Client: How can a nanobody grip a helical surface where greasy and aromatic side chains lie among charged ones, without burying a charge it cannot satisfy? My target is a DUF465 domain-containing protein from a Gammaproteobacteria bacterium.

Target sequence: MFESDHSVVQRLLDSNDEFRRLYEKHSELNSRVDQANAGLLVMDDTELENIKKQKLHLRDQMYRIIHSQRSVATSTA

Starting nanobody: EVQLLESGGGLVQPGGSLRLSCAASGRTSNLLGMAWFRQAPGKERELVSEILAVLGPYYADSVKGRFTISRDNSKNTLYLQMNSLKPEDTAVYYCNAKTLSGGRRYDYWGQGTLVTVSS

Consultant: It has to match shape and polarity together. Every structure and binding effect here is a computer prediction, not a measurement. Numbering runs sequentially along each chain, with no antibody scheme. Replacements are always in the binder, and each round is compared with the reference, the best design so far. The starting nanobody has no reliable pose.

Client: Then Leu100, in CDR3, has no known partners. Would you estimate that L100W improves, impairs or maintains binding?

Consultant: It likely maintains it, and the reference stays. The pose remains unresolved, so we learn little about this position.

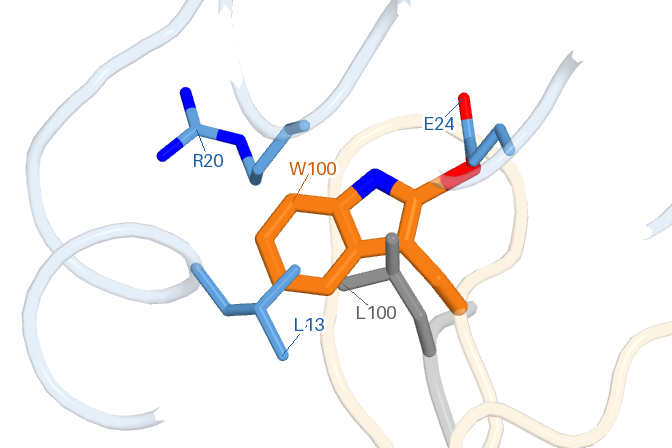
L100W near target Leu13, Arg20 and Glu24, with the old side chain gray, the new one orange and target residues blue. These views use one predicted model apiece and draw its polar contacts as dashes; some don't hold up in repeat predictions, and the text doesn't count them.

Client: Val54, in CDR2, has no assignable contacts either. Suppose V54I were present. Would this be a poorer binder?

Consultant: No, it is predicted to be a better one, and becomes the reference. A credible pose appears, with Ile54 against target Tyr23, His26, Arg59 and Met62, and a backbone hydrogen bond to target Tyr63. The extra carbon probably helps fill a largely nonpolar recess.

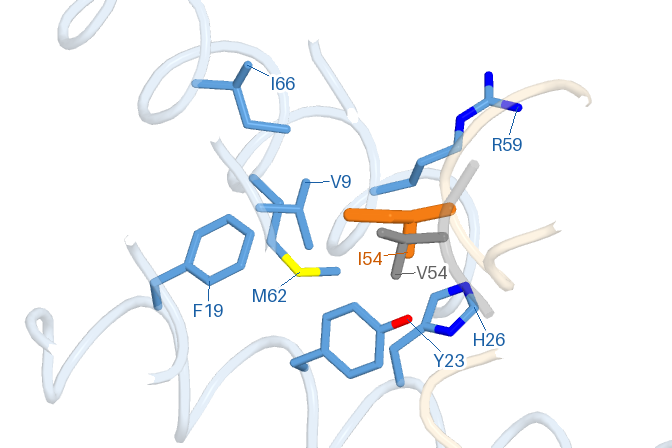
V54I among target Tyr23, His26, Arg59 and Met62.

Client: Next is I54R, replacing the isoleucine in that recess. Is the effect on affinity enhancing, neutral or detrimental?

Consultant: Strongly detrimental in the prediction, so Ile54 stays. The pose becomes unreliable. A long, positive side chain would plausibly be costly to bury, especially beside target Arg59.

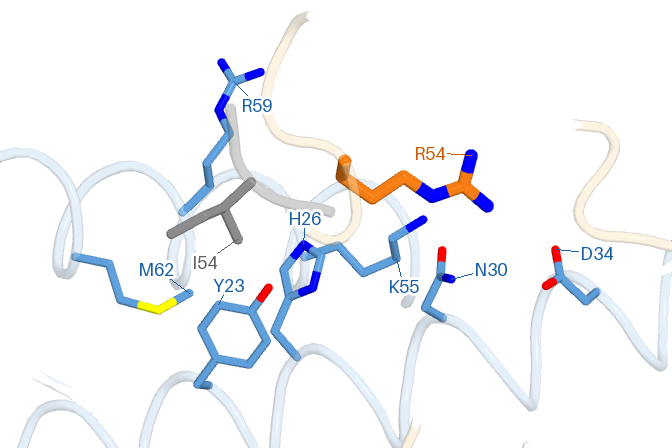
I54R laid onto the earlier design's pose, near target Tyr23, His26, Arg59 and Met62.

Client: Ile51, also in CDR2, makes no lasting contact with the target. How would you characterise the impact of I51M on the bound state?

Consultant: The modelled bound state is essentially unaltered, and the reference stands. Methionine finds no steady partner either, so this hydrophobic exchange seems to bypass the interface.

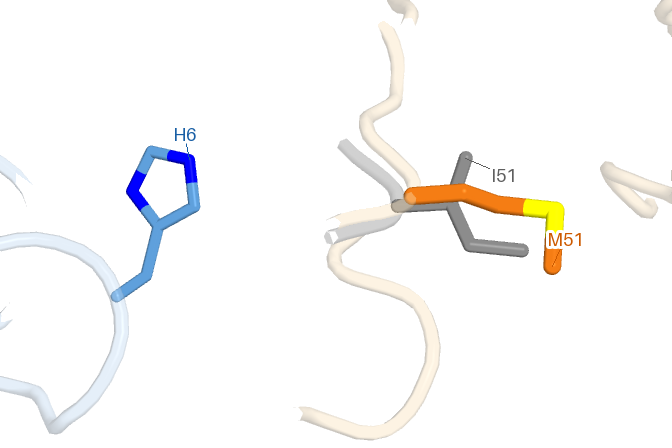
I51M with target His6.

Client: Ile54 rests against target Tyr23, His26, Arg59 and Met62. What is your estimate for I54F?

Consultant: It likely impairs binding and is dropped. The ring keeps target Tyr23, Arg59 and Met62 and now lies against Tyr63 and Ile66, but loses His26 and the backbone hydrogen bond. I infer that a flat ring fits less well than a compact, branched chain, despite reaching new neighbours.

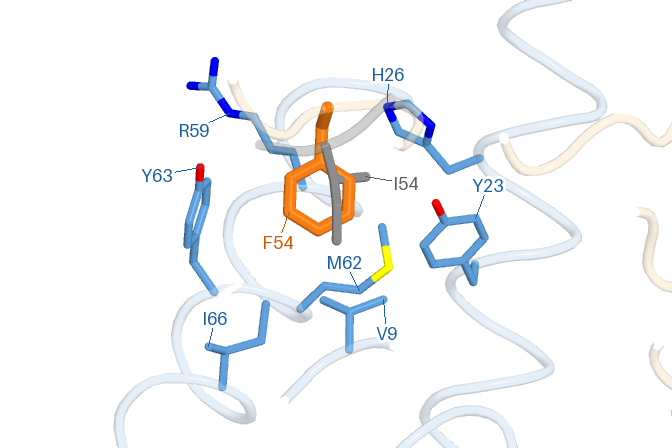
I54F among target Tyr23, Arg59, Met62, Tyr63 and Ile66.

Client: Suppose we have I54F/L100F, changing both that isoleucine and Leu100, which leans on target Arg20 and Glu24. Is the binder poorer?

Consultant: Yes, it is expected to be poorer, and neither replacement is kept. No dependable pose emerges. I54F is already unfavorable alone, so we cannot assign the loss to Phe100.

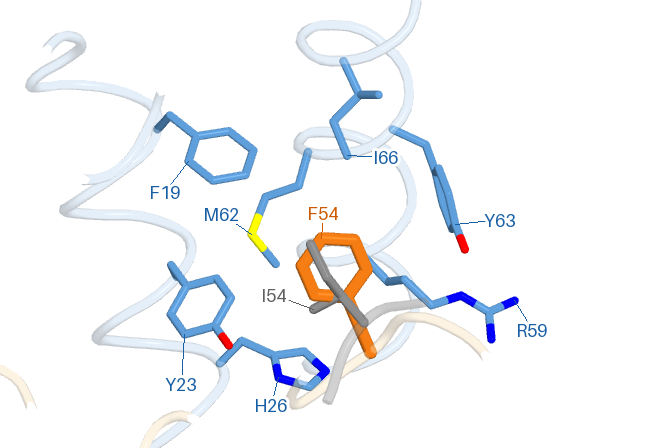
I54F from the I54F/L100F pair, near target Tyr23, His26, Arg59 and Met62.

Client: Leu55, in CDR2, covers target Asp5, His6 and Val9. How would you classify L55F?

Consultant: As highly detrimental to predicted affinity, so leucine stays. The nanobody no longer settles into a clear pose. Perhaps the rigid ring cannot fit against this helix without displacing the loop.

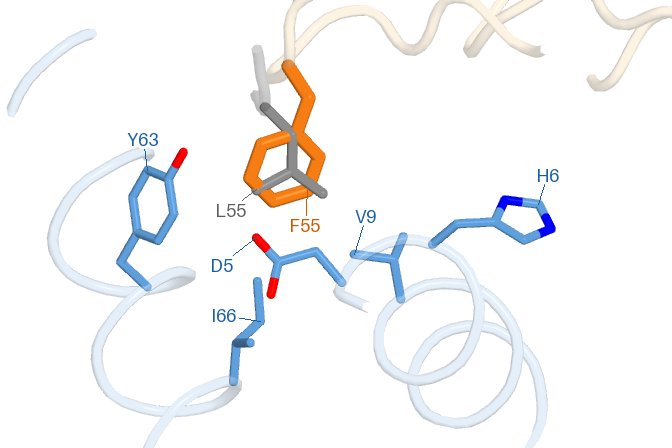
L55F beside target Asp5, His6 and Val9.

Client: Ala53, in the same loop, only grazes target Tyr23 and His26. What does A53T do to the bound state?

Consultant: The computed bound state is greatly stabilised, and this is the new reference. Thr53 hydrogen-bonds to target Tyr23 through both backbone and side chain. In CDR3, binder Gly102 also gains a backbone hydrogen bond to target Glu24. A small hydroxyl-bearing residue seems to turn a loose approach into a directional anchor, which may help seat the other loop.

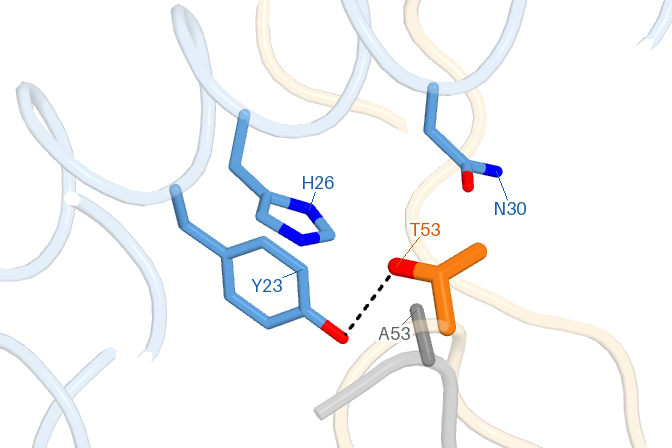
A53T beside target Tyr23, His26 and Asn30.

Client: Arg105, in CDR3, hydrogen-bonds to target Gln10, lies against Leu13 and forms a salt bridge with Asp14. Does R105M improve, impair or maintain binding?

Consultant: It likely maintains it, leaving the reference unchanged. Methionine keeps only the contact with target Leu13, and binder Asn73 loses a hydrogen bond to target Asp34. The polar links may be worth little overall because water competes for them, while either side chain can cover the leucine.

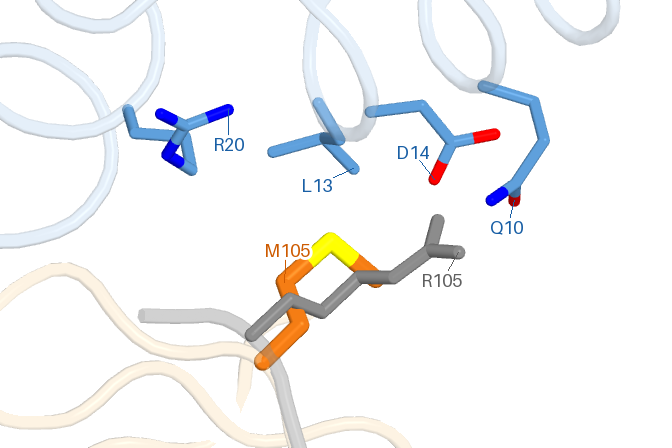
R105M near target Gln10, Leu13 and Asp14.

Client: In this reference, Leu55 touches target Asp5 and His6. Would L55V make a poorer binder?

Consultant: Yes, a poorer one by prediction, so it is set aside. Valine touches target Asp5 and Val9 but not His6, and binder Ile54 loses contact with target Arg59. With both valine and phenylalanine faring worse, this position appears to need leucine's particular reach and shape.

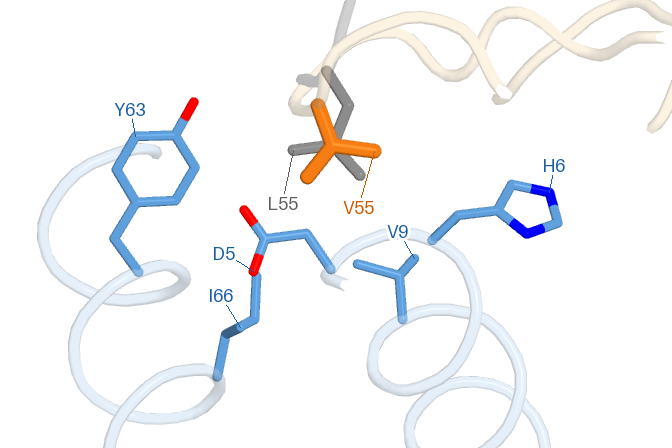
L55V beside target Asp5, His6 and Val9.

Client: In CDR2, Leu52 sits against target His6 and Val9, and Tyr58 against His6. Is L52M/Y58K enhancing, neutral or detrimental?

Consultant: Severely detrimental to modelled affinity, and the pair is discarded. Both new residues keep those partners, yet binder Gly102 loses its hydrogen bond to target Glu24, and binder Arg105 its bond to target Gln10. More flexible side chains may support the pose less well, but neither replacement can be singled out.

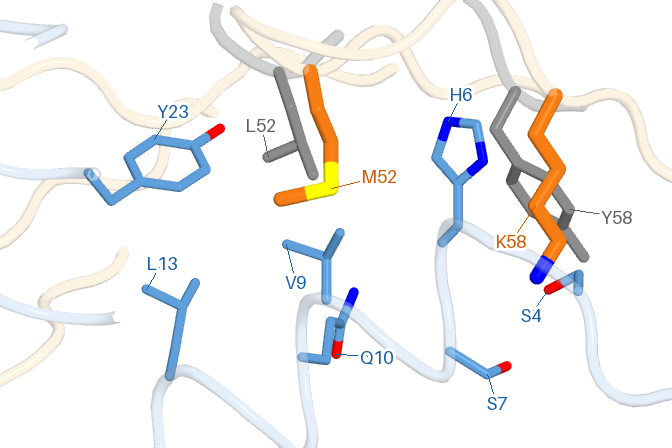
L52M/Y58K near target His6, Val9 and Gln10.

Client: Leu31, in CDR1, brushes target Ser27, and the backbone of binder Gly102 bonds to target Glu24. How does L31H/G102Y affect the bound state?

Consultant: It is predicted to be strongly destabilised, so the reference holds. His31 makes a backbone hydrogen bond to target Ser27 and Tyr102 retains the Glu24 bond, but binder Leu32 comes away from target Leu13. These contacts hardly explain so large a loss. Giving up glycine's backbone freedom could matter, though the pair leaves that open.

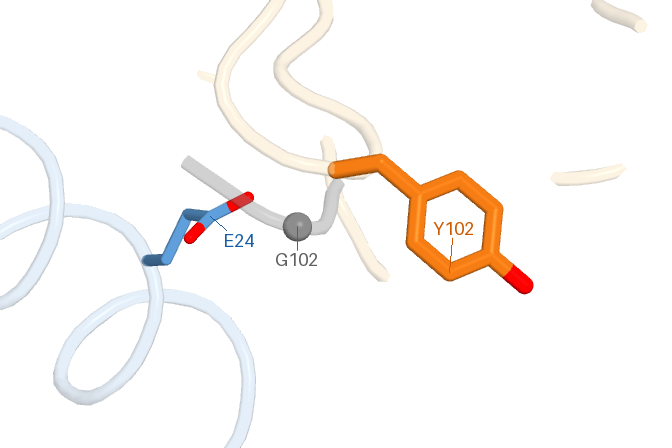
G102Y from the L31H/G102Y pair, beside target Glu24.

Client: Asn30, in CDR1, skims target Ser27, while binder Leu100 now lies across target Arg20, Tyr23 and Glu24. What do you estimate for N30S/L100S?

Consultant: It likely impairs binding badly and is not carried forward. Ser30 has no steady partner. Ser100 touches and hydrogen-bonds to target Glu24 but loses Arg20 and Tyr23. Binder Gly102 loses its bond to target Glu24, and binder Asn73 its contact with target Asp34. I suspect the missing leucine, but this round cannot separate the replacements.

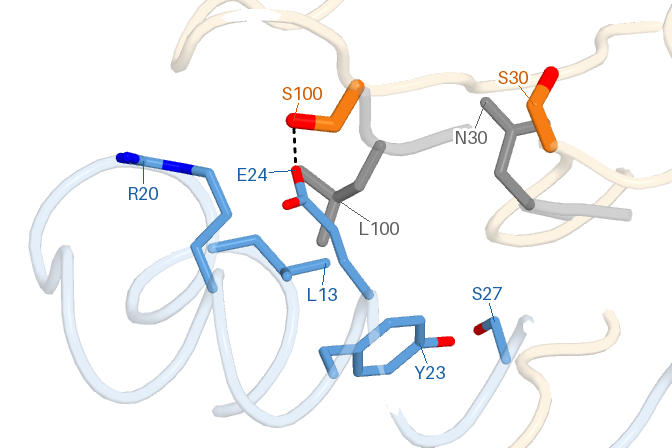
N30S/L100S near target Arg20, Tyr23, Glu24 and Ser27.

Client: Suppose L100S alone replaces the leucine spanning those three target residues. Is that a poorer binder?

Consultant: Yes, a far poorer one in the model, so Leu100 stays. Serine again bonds to target Glu24 while binder Gly102 loses that link, and a new hydrogen bond from binder Thr53 to target Ser27 does not compensate. This replacement is therefore enough to cause a large loss. Leucine probably covers the tyrosine ring and the carbon stems of the charged residues, which serine is too small and polar to do.

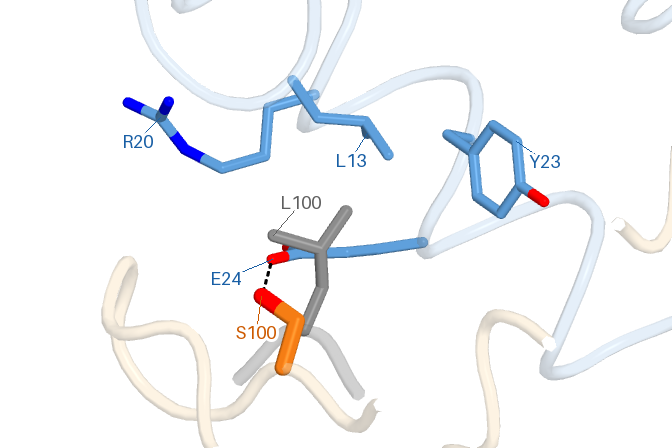
L100S near target Arg20, Tyr23 and Glu24.

Client: Ile54 still nestles among target Tyr23, His26, Arg59 and Met62, with its backbone bond to Tyr63. How would you classify I54Y?

Consultant: Very detrimental to expected affinity, and isoleucine is retained. No trustworthy pose remains. Tyrosine presumably shares phenylalanine's awkward shape and adds a hydroxyl needing a partner. Since the smaller valine also fares worse, the recess seems selective for both size and shape.

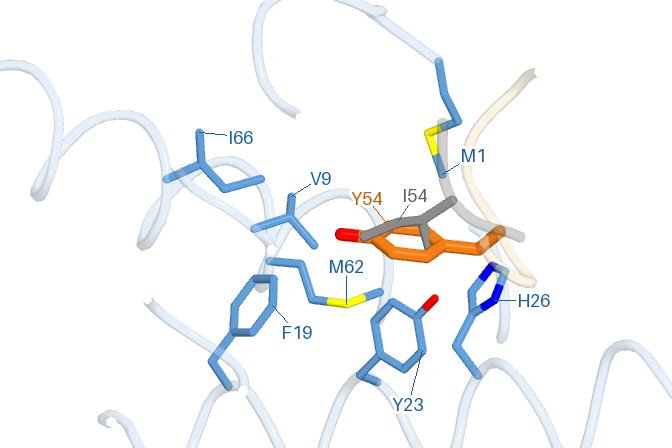
I54Y near target Phe19, Tyr23, His26, Met62 and Ile66.

Client: In CDR1, Ser29 lightly touches target Ser27, Glu28 and Ser31. Binder Leu32 contacts target Leu13 and Tyr23, with a backbone hydrogen bond to the latter. What is the impact of S29D/L32Y on the bound state?

Consultant: The predicted bound state is stabilised, and this becomes the reference. Asp29 remains peripheral, and Tyr32 keeps leucine's partners. Binder Arg105 trades its hydrogen bond to target Gln10 for one to the backbone of Leu13, and now also presses against Asp14. The larger ring may fill the space better, but neither replacement is tested alone, so the credit is shared.

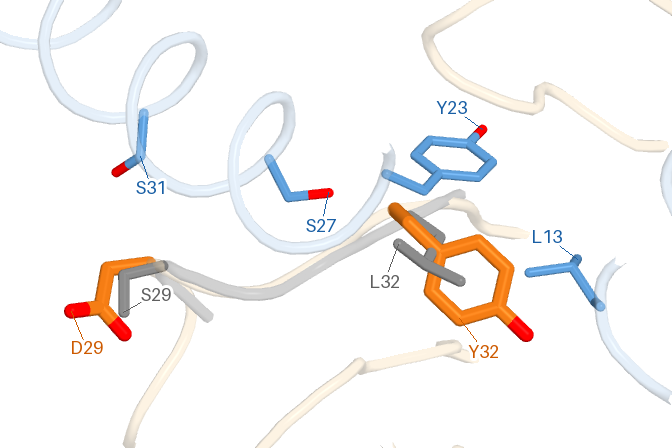
S29D/L32Y near target Leu13, Tyr23, Ser27 and Ser31.

Client: Which design is best overall?

Consultant: That one, carrying S29D/L32Y/A53T/V54I. It has a well-defined modelled interface and is predicted to bind far better than the start.

Final nanobody: EVQLLESGGGLVQPGGSLRLSCAASGRTDNLYGMAWFRQAPGKERELVSEILTILGPYYADSVKGRFTISRDNSKNTLYLQMNSLKPEDTAVYYCNAKTLSGGRRYDYWGQGTLVTVSS

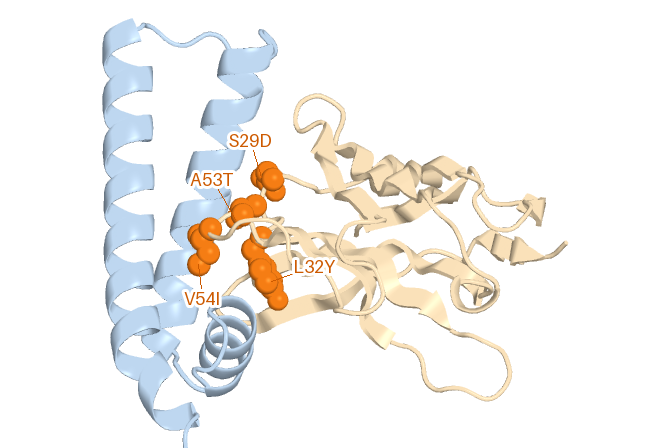
The whole final complex, with the target pale blue, the binder pale orange and side chains that differ from the start as orange spheres.

Client: So what does this target want from a binder?

Consultant: The predictions favor closely fitted packing around target Tyr23, secured by hydrogen bonds. On the binder, that means isoleucine at 54 for the recess by target His26, Arg59 and Met62, threonine at 53 to bond with target Tyr23, and leucine at 100 across target Arg20, Tyr23 and Glu24. Tyrosine at 32, covering target Leu13 and Tyr23, is favored together with Asp29.

Around target His6, they favor keeping binder Leu55 and the Leu52 and Tyr58 pair. Binder Glu50 hydrogen-bonds to target His6 and Gln10, and the backbones of binder Gly102 and Gly103 hold target Glu24, though none of these three is tested alone. Binder positions 51 and 105 tolerate methionine.

The predictions argue against arginine or aromatic rings at 54, phenylalanine or valine at 55, serine at 100, and the pairs L52M/Y58K and L31H/G102Y. They favor a new hydrogen bond when it adds to the nonpolar packing, as at 53, but not when it comes at that packing's expense, as at 100.